The target is a TonB-dependent receptor from Rhodanobacteraceae.

Target sequence: MSNVSGKTSNGFTYEADYQPASAGRINWTATFRHKGDYAGMRHGCVHGMLGIPAEAVDEAVKVDIESTWTDAA

Starting nanobody sequence: QVQLVESGGGLVQPGGSLRLSCAASGFSSFRWYIAWFRQAPGKEREGVSWLLVATGLETYVDSVKDRFTISRHNANNTVYLQMNMLKPEDTAIYYCAAAPFSSKDPDPDEGLYWGQGTQVTVSS

This is the structural model for those sequences.
């Protein structure tokens, strides 16, 4: 289980966990907060992750998480 | 349709430099990475460098760090690999690859789109 955290362009913070890659796919779950208050959760999956360095995996997961929040808003 | 076209390969002496180009088209979002892979004769294709389009993050395998630089031209989706201080062991076919990684985008069958490759030969 790996963790990432960050901040969306519209001012929310998130913390997320993601599973080890299976067949180049990684499932993630993220909890969003605004000024410390719970705002919601998202689940998703990134793909194309076979052979990519771990630093790049973290960043790809963060991009996907943030897009599910900002695109939905 | 995603399309990747490599160019810039050639024959160069050890210690020389080459700049590879990858003209990329057909992307519908910024949730992609573009990468360079290489395959030497008798070996498996291996990743060399990755560029996440949305963030600009660059990563490299250790064997090419400080010698190779991946970059992207702002005006289009042309990605470059600047290869300096080339060694005979860098001899390979170099491939541009790209993947949509977002859960919102279609998953390609093998996870990556591939170009046809460009030959780099480092020979003394």
């Amino acid at each position: 289980m790996s963790n990432v955290s960050g901040k969306t362009s519209n001012g929310f913070t998130y913390e997320a966990d993601y599973q080890p890659a299976s067949a180049g796919r990684i499932n993630w779950t993220a909890t969003f907060r605004h000024k410390g208050d719970y705002a919601g959760m998202r689940h998703g999956c990134v793909h194309g992750m076979l052979g990519i360095p771990a630093e790049a995996v973290d960043e790809a997961v963060k991009v996907d998480i943030e897009s599910t929040w900002t695109d939905a808003a | 349709q995603v399309q990747l076209v490599e160019s810039g390969g050639g024959l160069v002496q050890p210690g020389g430099s080459l700049r590879l180009s990858c003209a990329a088209s057909g992307f519908s979002s910024f949730r992609w990475y573009i990468a360079w892979f290489r395959q030497a004769p008798g070996k498996e294709r291996e990743g060399v460098s990755w560029l996440l389009v949305a963030t600009g993050l660059e990563t490299y395998v250790d064997s090419v760090k400080d010698r190779f630089t991946i970059s992207r031209h702002n005006a289009n989706n042309t990605v470059y690999l600047q290869m300096n201080m080339l060694k005979p062991e860098d001899t390979a076919i170099y491939y541009c690859a790209a993947a949509p990684f977002s859960s919102k985008d279609p998953d390609p069958d093998e996870g990556l789109y591939w170009g046809q490759g460009t030959q780099v030969t480092v020979s003394s």

All structures and binding outcomes here are computed predictions, not measurements.

## A99L + F101L

Is A99L + F101L likely to make the binder stickier toward the target? No, likely far less sticky, so the starting design remains the running best.

In the binder's CDR3 loop, F101 pairs its backbone with target H47 and rests against target M49, A60 and V63, while A99 grazes target G48. The variant has no reliable docking position, leaving the role of each leucine unclear.

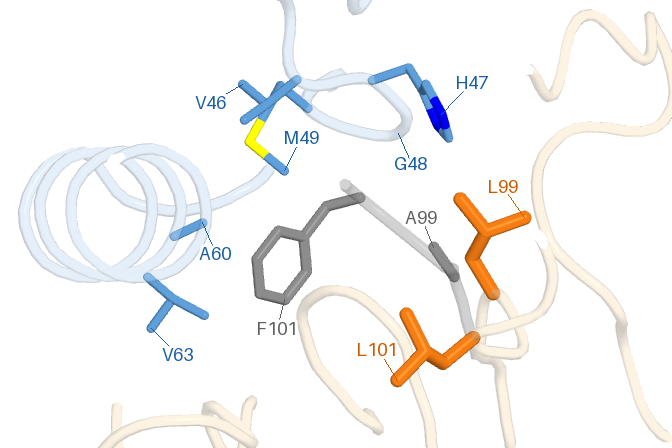
F101L and A99L laid onto the earlier pose, with old side chains gray, new ones orange, and target residues including H47, G48 and V63 blue. Throughout, dashed lines are the polar contacts of just the one model drawn; some don't hold up in repeat predictions, and the text doesn't count them.

## R31K + F101M

Would R31K + F101M help or hurt the interaction? Hurt badly, the prediction says.

The binder's R31, in CDR1, and F101 both lean on target V63. Lysine keeps the charge and methionine the oiliness, but each gives up a flat group for a flexible chain. Shape may matter, since no convincing complex emerges.

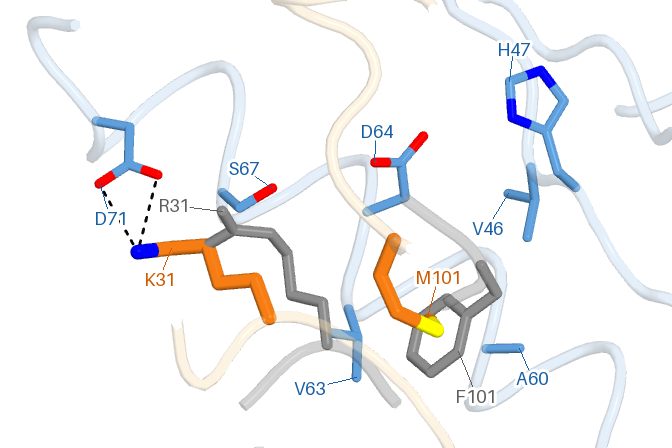
F101M and R31K near target H47, V63 and D71.

## R31H + S103A

R31H + S103A: good idea or bad idea for binding? Bad idea; predicted binding drops sharply.

The binder's S103 pairs backbones with target C45 and hydrogen-bonds to target D64. Alanine removes its hydroxyl, while histidine shortens residue 31's reach toward target V63. Either could contribute, but the variant's placement is too uncertain to tell.

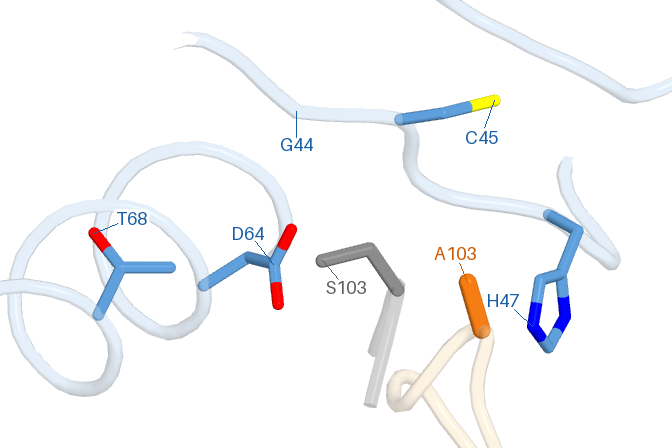
S103A laid onto the earlier pose, beside target C45 and D64.

## A54S + T55N + L112D

Would A54S + T55N + L112D disrupt binding? Yes, modelled binding is severely disrupted.

In CDR2, A54 sits against target V63, and T55 skims target E59 and V63. CDR3's L112 brushes target G48. All three become more polar, which may make them costlier to bury, and no dependable fit appears.

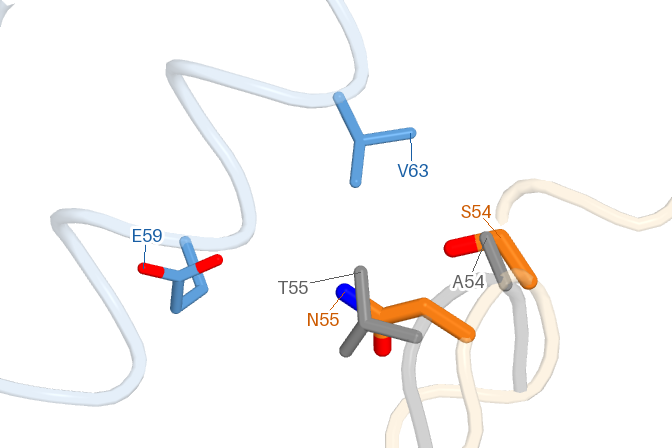
T55N and A54S with target E59 and V63.

## L57V + F101M + S102Y

Is the L57V + F101M + S102Y variant a poorer binder than the running best? Yes, it is predicted to be far poorer.

The binder's L57 lies along target E55, A56 and E59, and its S102 hydrogen-bonds to target D64. Valine has less reach, tyrosine needs more room, and methionine removes F101's ring. Without a trustworthy complex, these remain only possible causes.

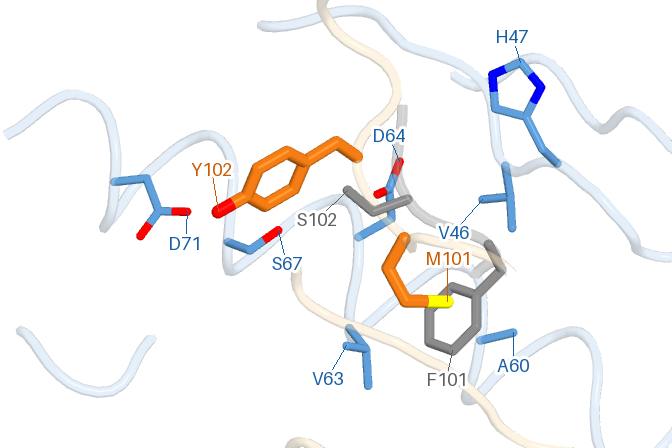
F101M and S102Y near target H47, V63 and D64.

## Y33I + F101L + D109V

Consider Y33I + F101L + D109V. Does it raise, lower, or preserve binding? It raises predicted binding, and all three mutations join the running best.

In CDR1, Y33 hydrogen-bonds to the backbone of target G48 and touches target M49 and I52; isoleucine simply rests on G48. The binder's L101 retains target H47 and V63 but releases M49 and A60. Binder position 109 has no lasting contact either way.

Elsewhere, the binder's F37 meets target L50, its W50 hydrogen-bonds to that residue's backbone, and its T55 reaches target E59. Binder T59 and S102 lose their holds on target E55 and D64, respectively. Smaller side chains may let the surfaces settle differently, though no single mutation can claim the gain.

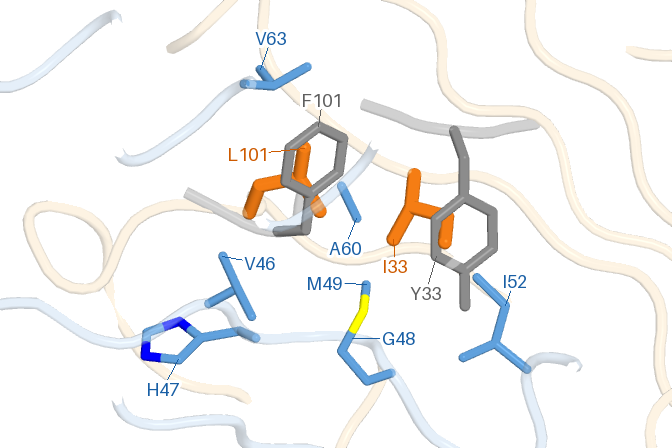
F101L and Y33I with target H47, G48, M49 and V63.

## L57R + A99L + P108G

Is L57R + A99L + P108G likely to make the binder stickier? No, likely much less sticky.

The binder's L57 covers target A56 and E59, while its A99 and P108 only graze the target. Arginine looks suited to this acidic helix, yet the variant finds no credible position. Lost leucine packing or a looser CDR3 could be responsible.

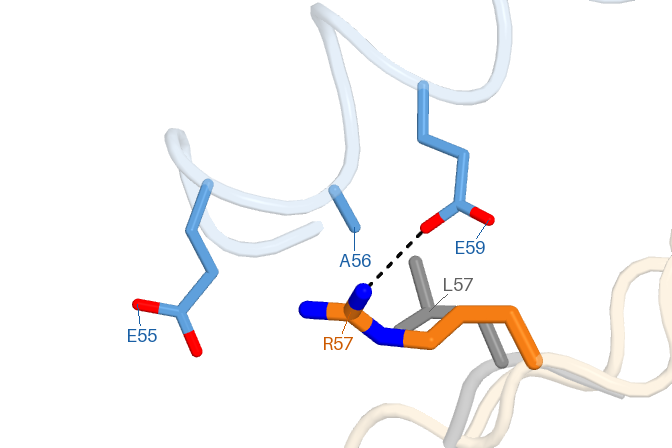
L57R beside target E55, A56 and E59.

## L52F + T55N + A99L

Would L52F + T55N + A99L help or hurt? It is predicted to hurt considerably.

Locally, things look reasonable. The binder's F52 keeps leucine's contacts with target E59 and A60, N55 trades packing for a hydrogen bond to target E59, and L99 presses on target G48. But binder I33 loses target G48, and binder F37 and W50 lose target L50. Added bulk may unsettle that neighboring patch.

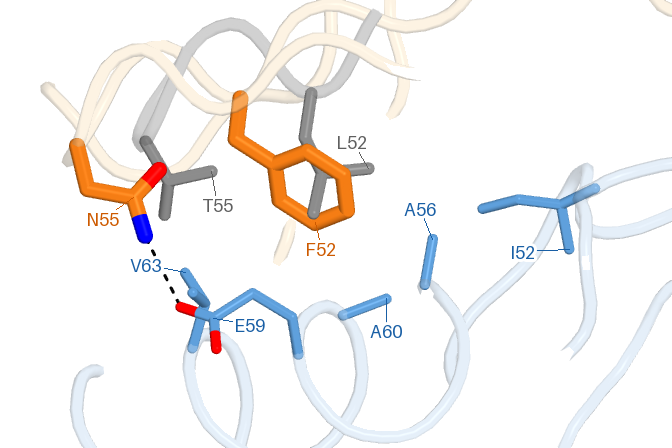
L52F and T55N with target E59, A60 and V63.

## F30D + R31N

F30D + R31N: good idea or bad idea? Bad idea; computed affinity falls.

In the running best, R31 lies against target V63 and S67 and forms a salt bridge with target D71. Short, neutral asparagine gives up the bridge and most of that packing, a plausible cost despite a new hydrogen bond from binder S103 to target D64. Binder position 30 has no persistent contact, but its new charge could affect CDR1.

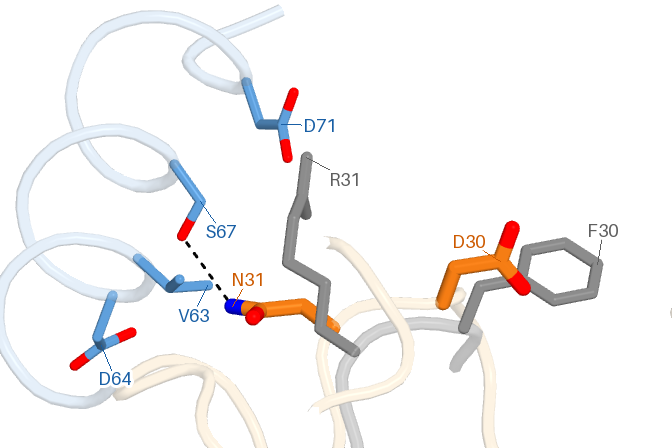
R31N and F30D with target V63, S67 and D71.

## P106S + P108G + V109D

Would P106S + P108G + V109D disrupt binding? Yes, binding is expected to weaken.

The CDR3 prolines P106 and P108 lightly touch target H47 and R25, respectively; none of the replacements holds a contact. Binder D107 loses its salt bridge to target R25, and binder S103 its packing on target C45, although some packing appears elsewhere. Prolines restrict backbone motion, so removing them may loosen the loop.

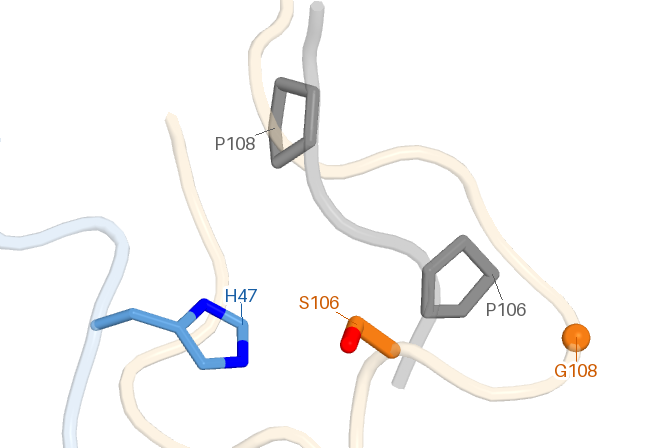
P106S and P108G near target H47, with the old binder laid onto the new pose.

## A99L + P106S

Is the A99L + P106S variant a poorer binder than the running best? Yes, poorer in the prediction.

The binder's L99 settles against target G48 as its I33 leaves, and S106 loses proline's faint touch on target H47. CDR3 gains contacts with target C45, A60 and D64, but binder W50 loses its hydrogen bond to target L50, and binder T55 leaves target E59. This mixed exchange doesn't clearly explain the decline.

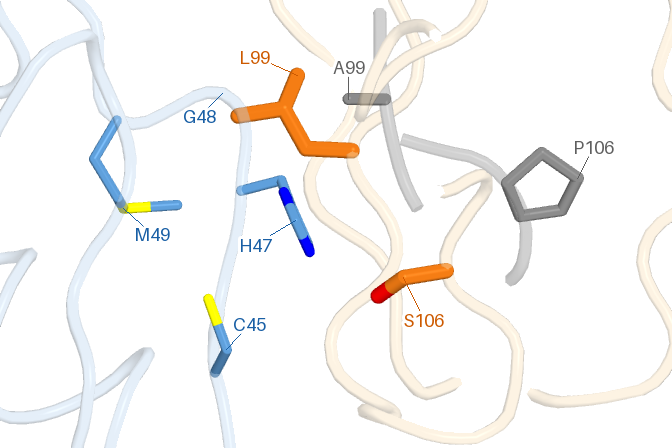
A99L and P106S near target H47 and G48.

## R31N + W50F

Consider R31N + W50F. Does it raise, lower, or preserve binding? It greatly lowers predicted binding.

The binder's W50 spreads over target G51, I52 and P53 and hydrogen-bonds to the backbone of target L50. Phenylalanine still covers that loop and adds target M49, but lacks tryptophan's ring NH, and the bond disappears. The salt bridge from residue 31 to target D71 goes too, and the binder shifts. Either mutation may contribute.

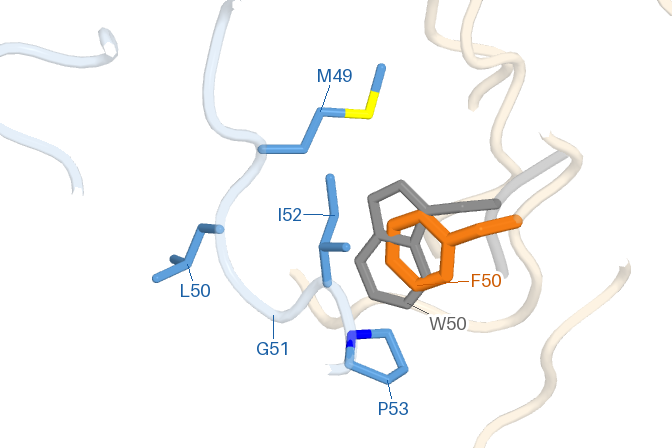
W50F against the target loop from M49 to P53.

## L52Q + S102D + D107G

Is L52Q + S102D + D107G likely to make the binder stickier? No, likely far less sticky.

The binder's Q52 keeps leucine's packing and adds hydrogen bonds to the target backbone at A56 and A60. However, its D102 puts negative charge beside target D64, and G107 abandons target H47 and the salt bridge to target R25. The unfavorable charge changes plausibly outweigh the new bonds.

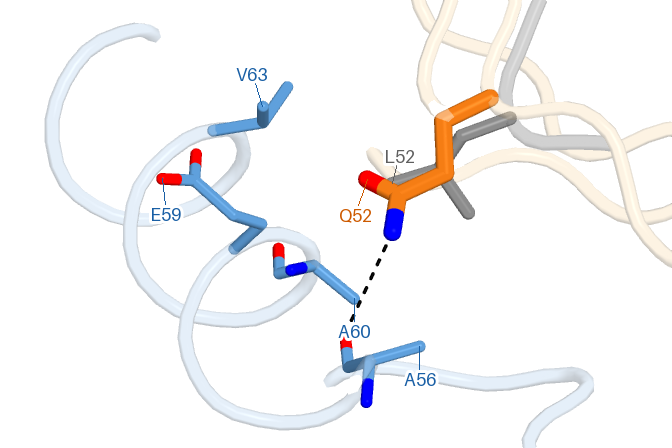
L52Q with target A56, E59 and A60.

## L52M + T55I + G111A

Would L52M + T55I + G111A help or hurt? Hurt, by a wide predicted margin.

The binder's M52 adds target I52 to its existing partners, its I55 moves from target E59 to V63, and A111 loses glycine's glancing contact with target G48. Binder L57 and T59 both come off target A56, so the extra hydrophobic contact may come at the expense of CDR2's fit.

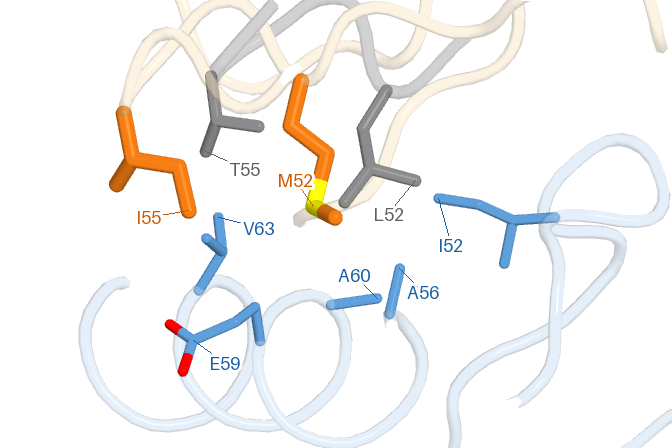
L52M and T55I near target I52, E59 and V63.

## R31N + A99L

R31N + A99L: good idea or bad idea? Good idea; predicted affinity rises, and this variant becomes the running best.

The binder's N31 keeps target V63 while giving up S67 and D71, and L99 sits against target G48, which alanine only grazes. Binder L52 and A54 gain target V63, and binder L101 gains target A60. That closer fit on the helix may offset the lost links from binder I33, W50 and T55 to target G48, L50 and E59.

Both mutations also appear in losing variants, so their value seems to depend on their company.

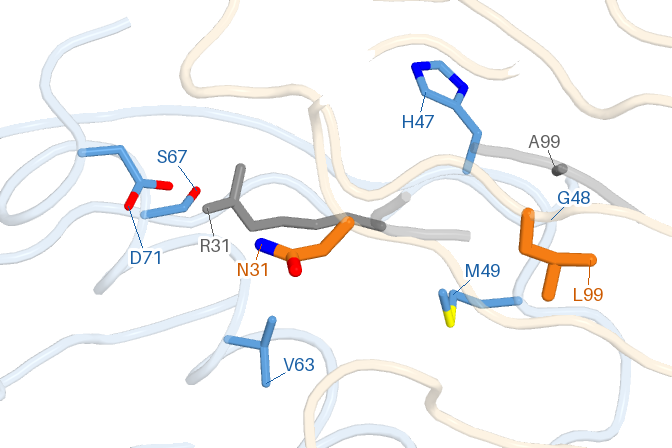
R31N and A99L with target G48, V63 and D71.

## L52V + S103D

Would L52V + S103D disrupt binding? Yes, the predicted disruption is large.

The binder's S103 hydrogen-bonds to target C45 and D64. Aspartate loses those bonds, perhaps repelled by D64. Meanwhile, the shorter V52 keeps target E59 but exchanges target A60 and V63 for A56, and the whole binder moves.

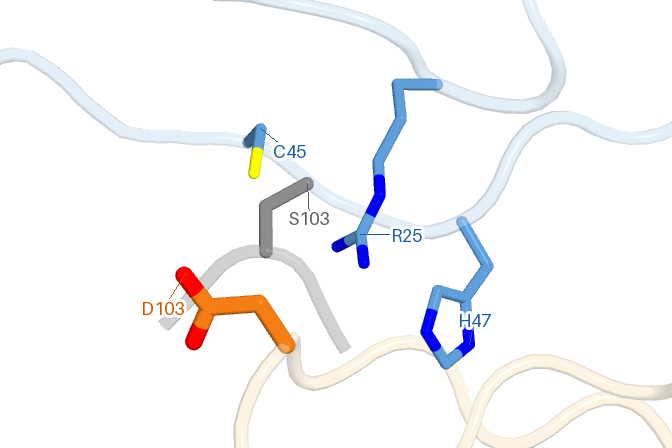
S103D near target R25, C45 and H47, with the old binder laid onto the new pose.

## I33L + L52A + G111L

Is the I33L + L52A + G111L variant a poorer binder than the running best? Yes, it is expected to be much poorer.

Alanine removes most of the side chain that binder L52 lays over target E59, A60 and V63. Binder I33 and G111 only skim the target, and leucines there might crowd their surroundings. No reliable complex emerges to separate these possibilities.

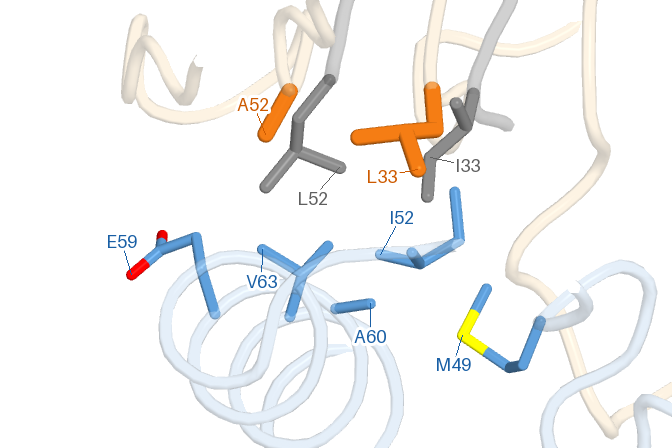
L52A and I33L with target M49, I52, A60 and V63.

## What this target wants

The overall best design carries R31N + Y33I + A99L + F101L + D109V. It is predicted to bind far better than the start, with a confidently modelled interface.

Final sequence: QVQLVESGGGLVQPGGSLRLSCAASGFSSFNWIIAWFRQAPGKEREGVSWLLVATGLETYVDSVKDRFTISRHNANNTVYLQMNMLKPEDTAIYYCAALPLSSKDPDPVEGLYWGQGTQVTVSS

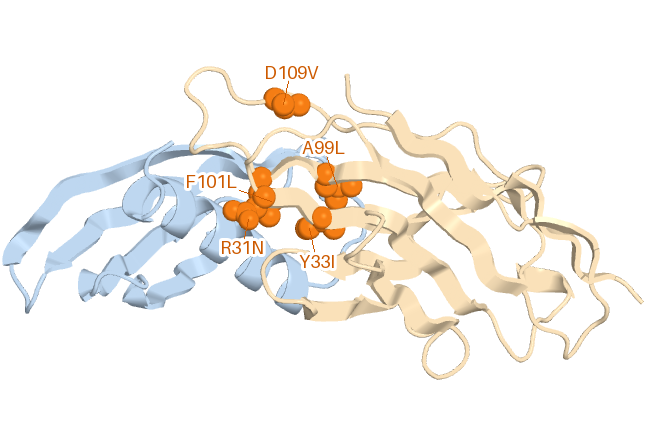
The final complex, with the target pale blue, the binder pale orange and the changed side chains as orange spheres.

The predictions favor compact hydrophobic side chains along the target helix from A56 to V63, supplied by binder L52, A54, L57 and L101. On the target's L50 to P53 loop they favor the binder's aromatic F37 and W50, with binder L99 and L112 covering target G48.

The favored polar partners are small serines at binder 102 and 103 for target D64, with S103 also bonding to the backbone of target C45, and a positive binder K104 for target D71.

The predictions argue against putting acidic residues near target D64, replacing binder W50 or L52, or removing the CDR3 prolines. Every variant combines mutations, so these preferences are inferences, and each is best judged alongside its neighbors.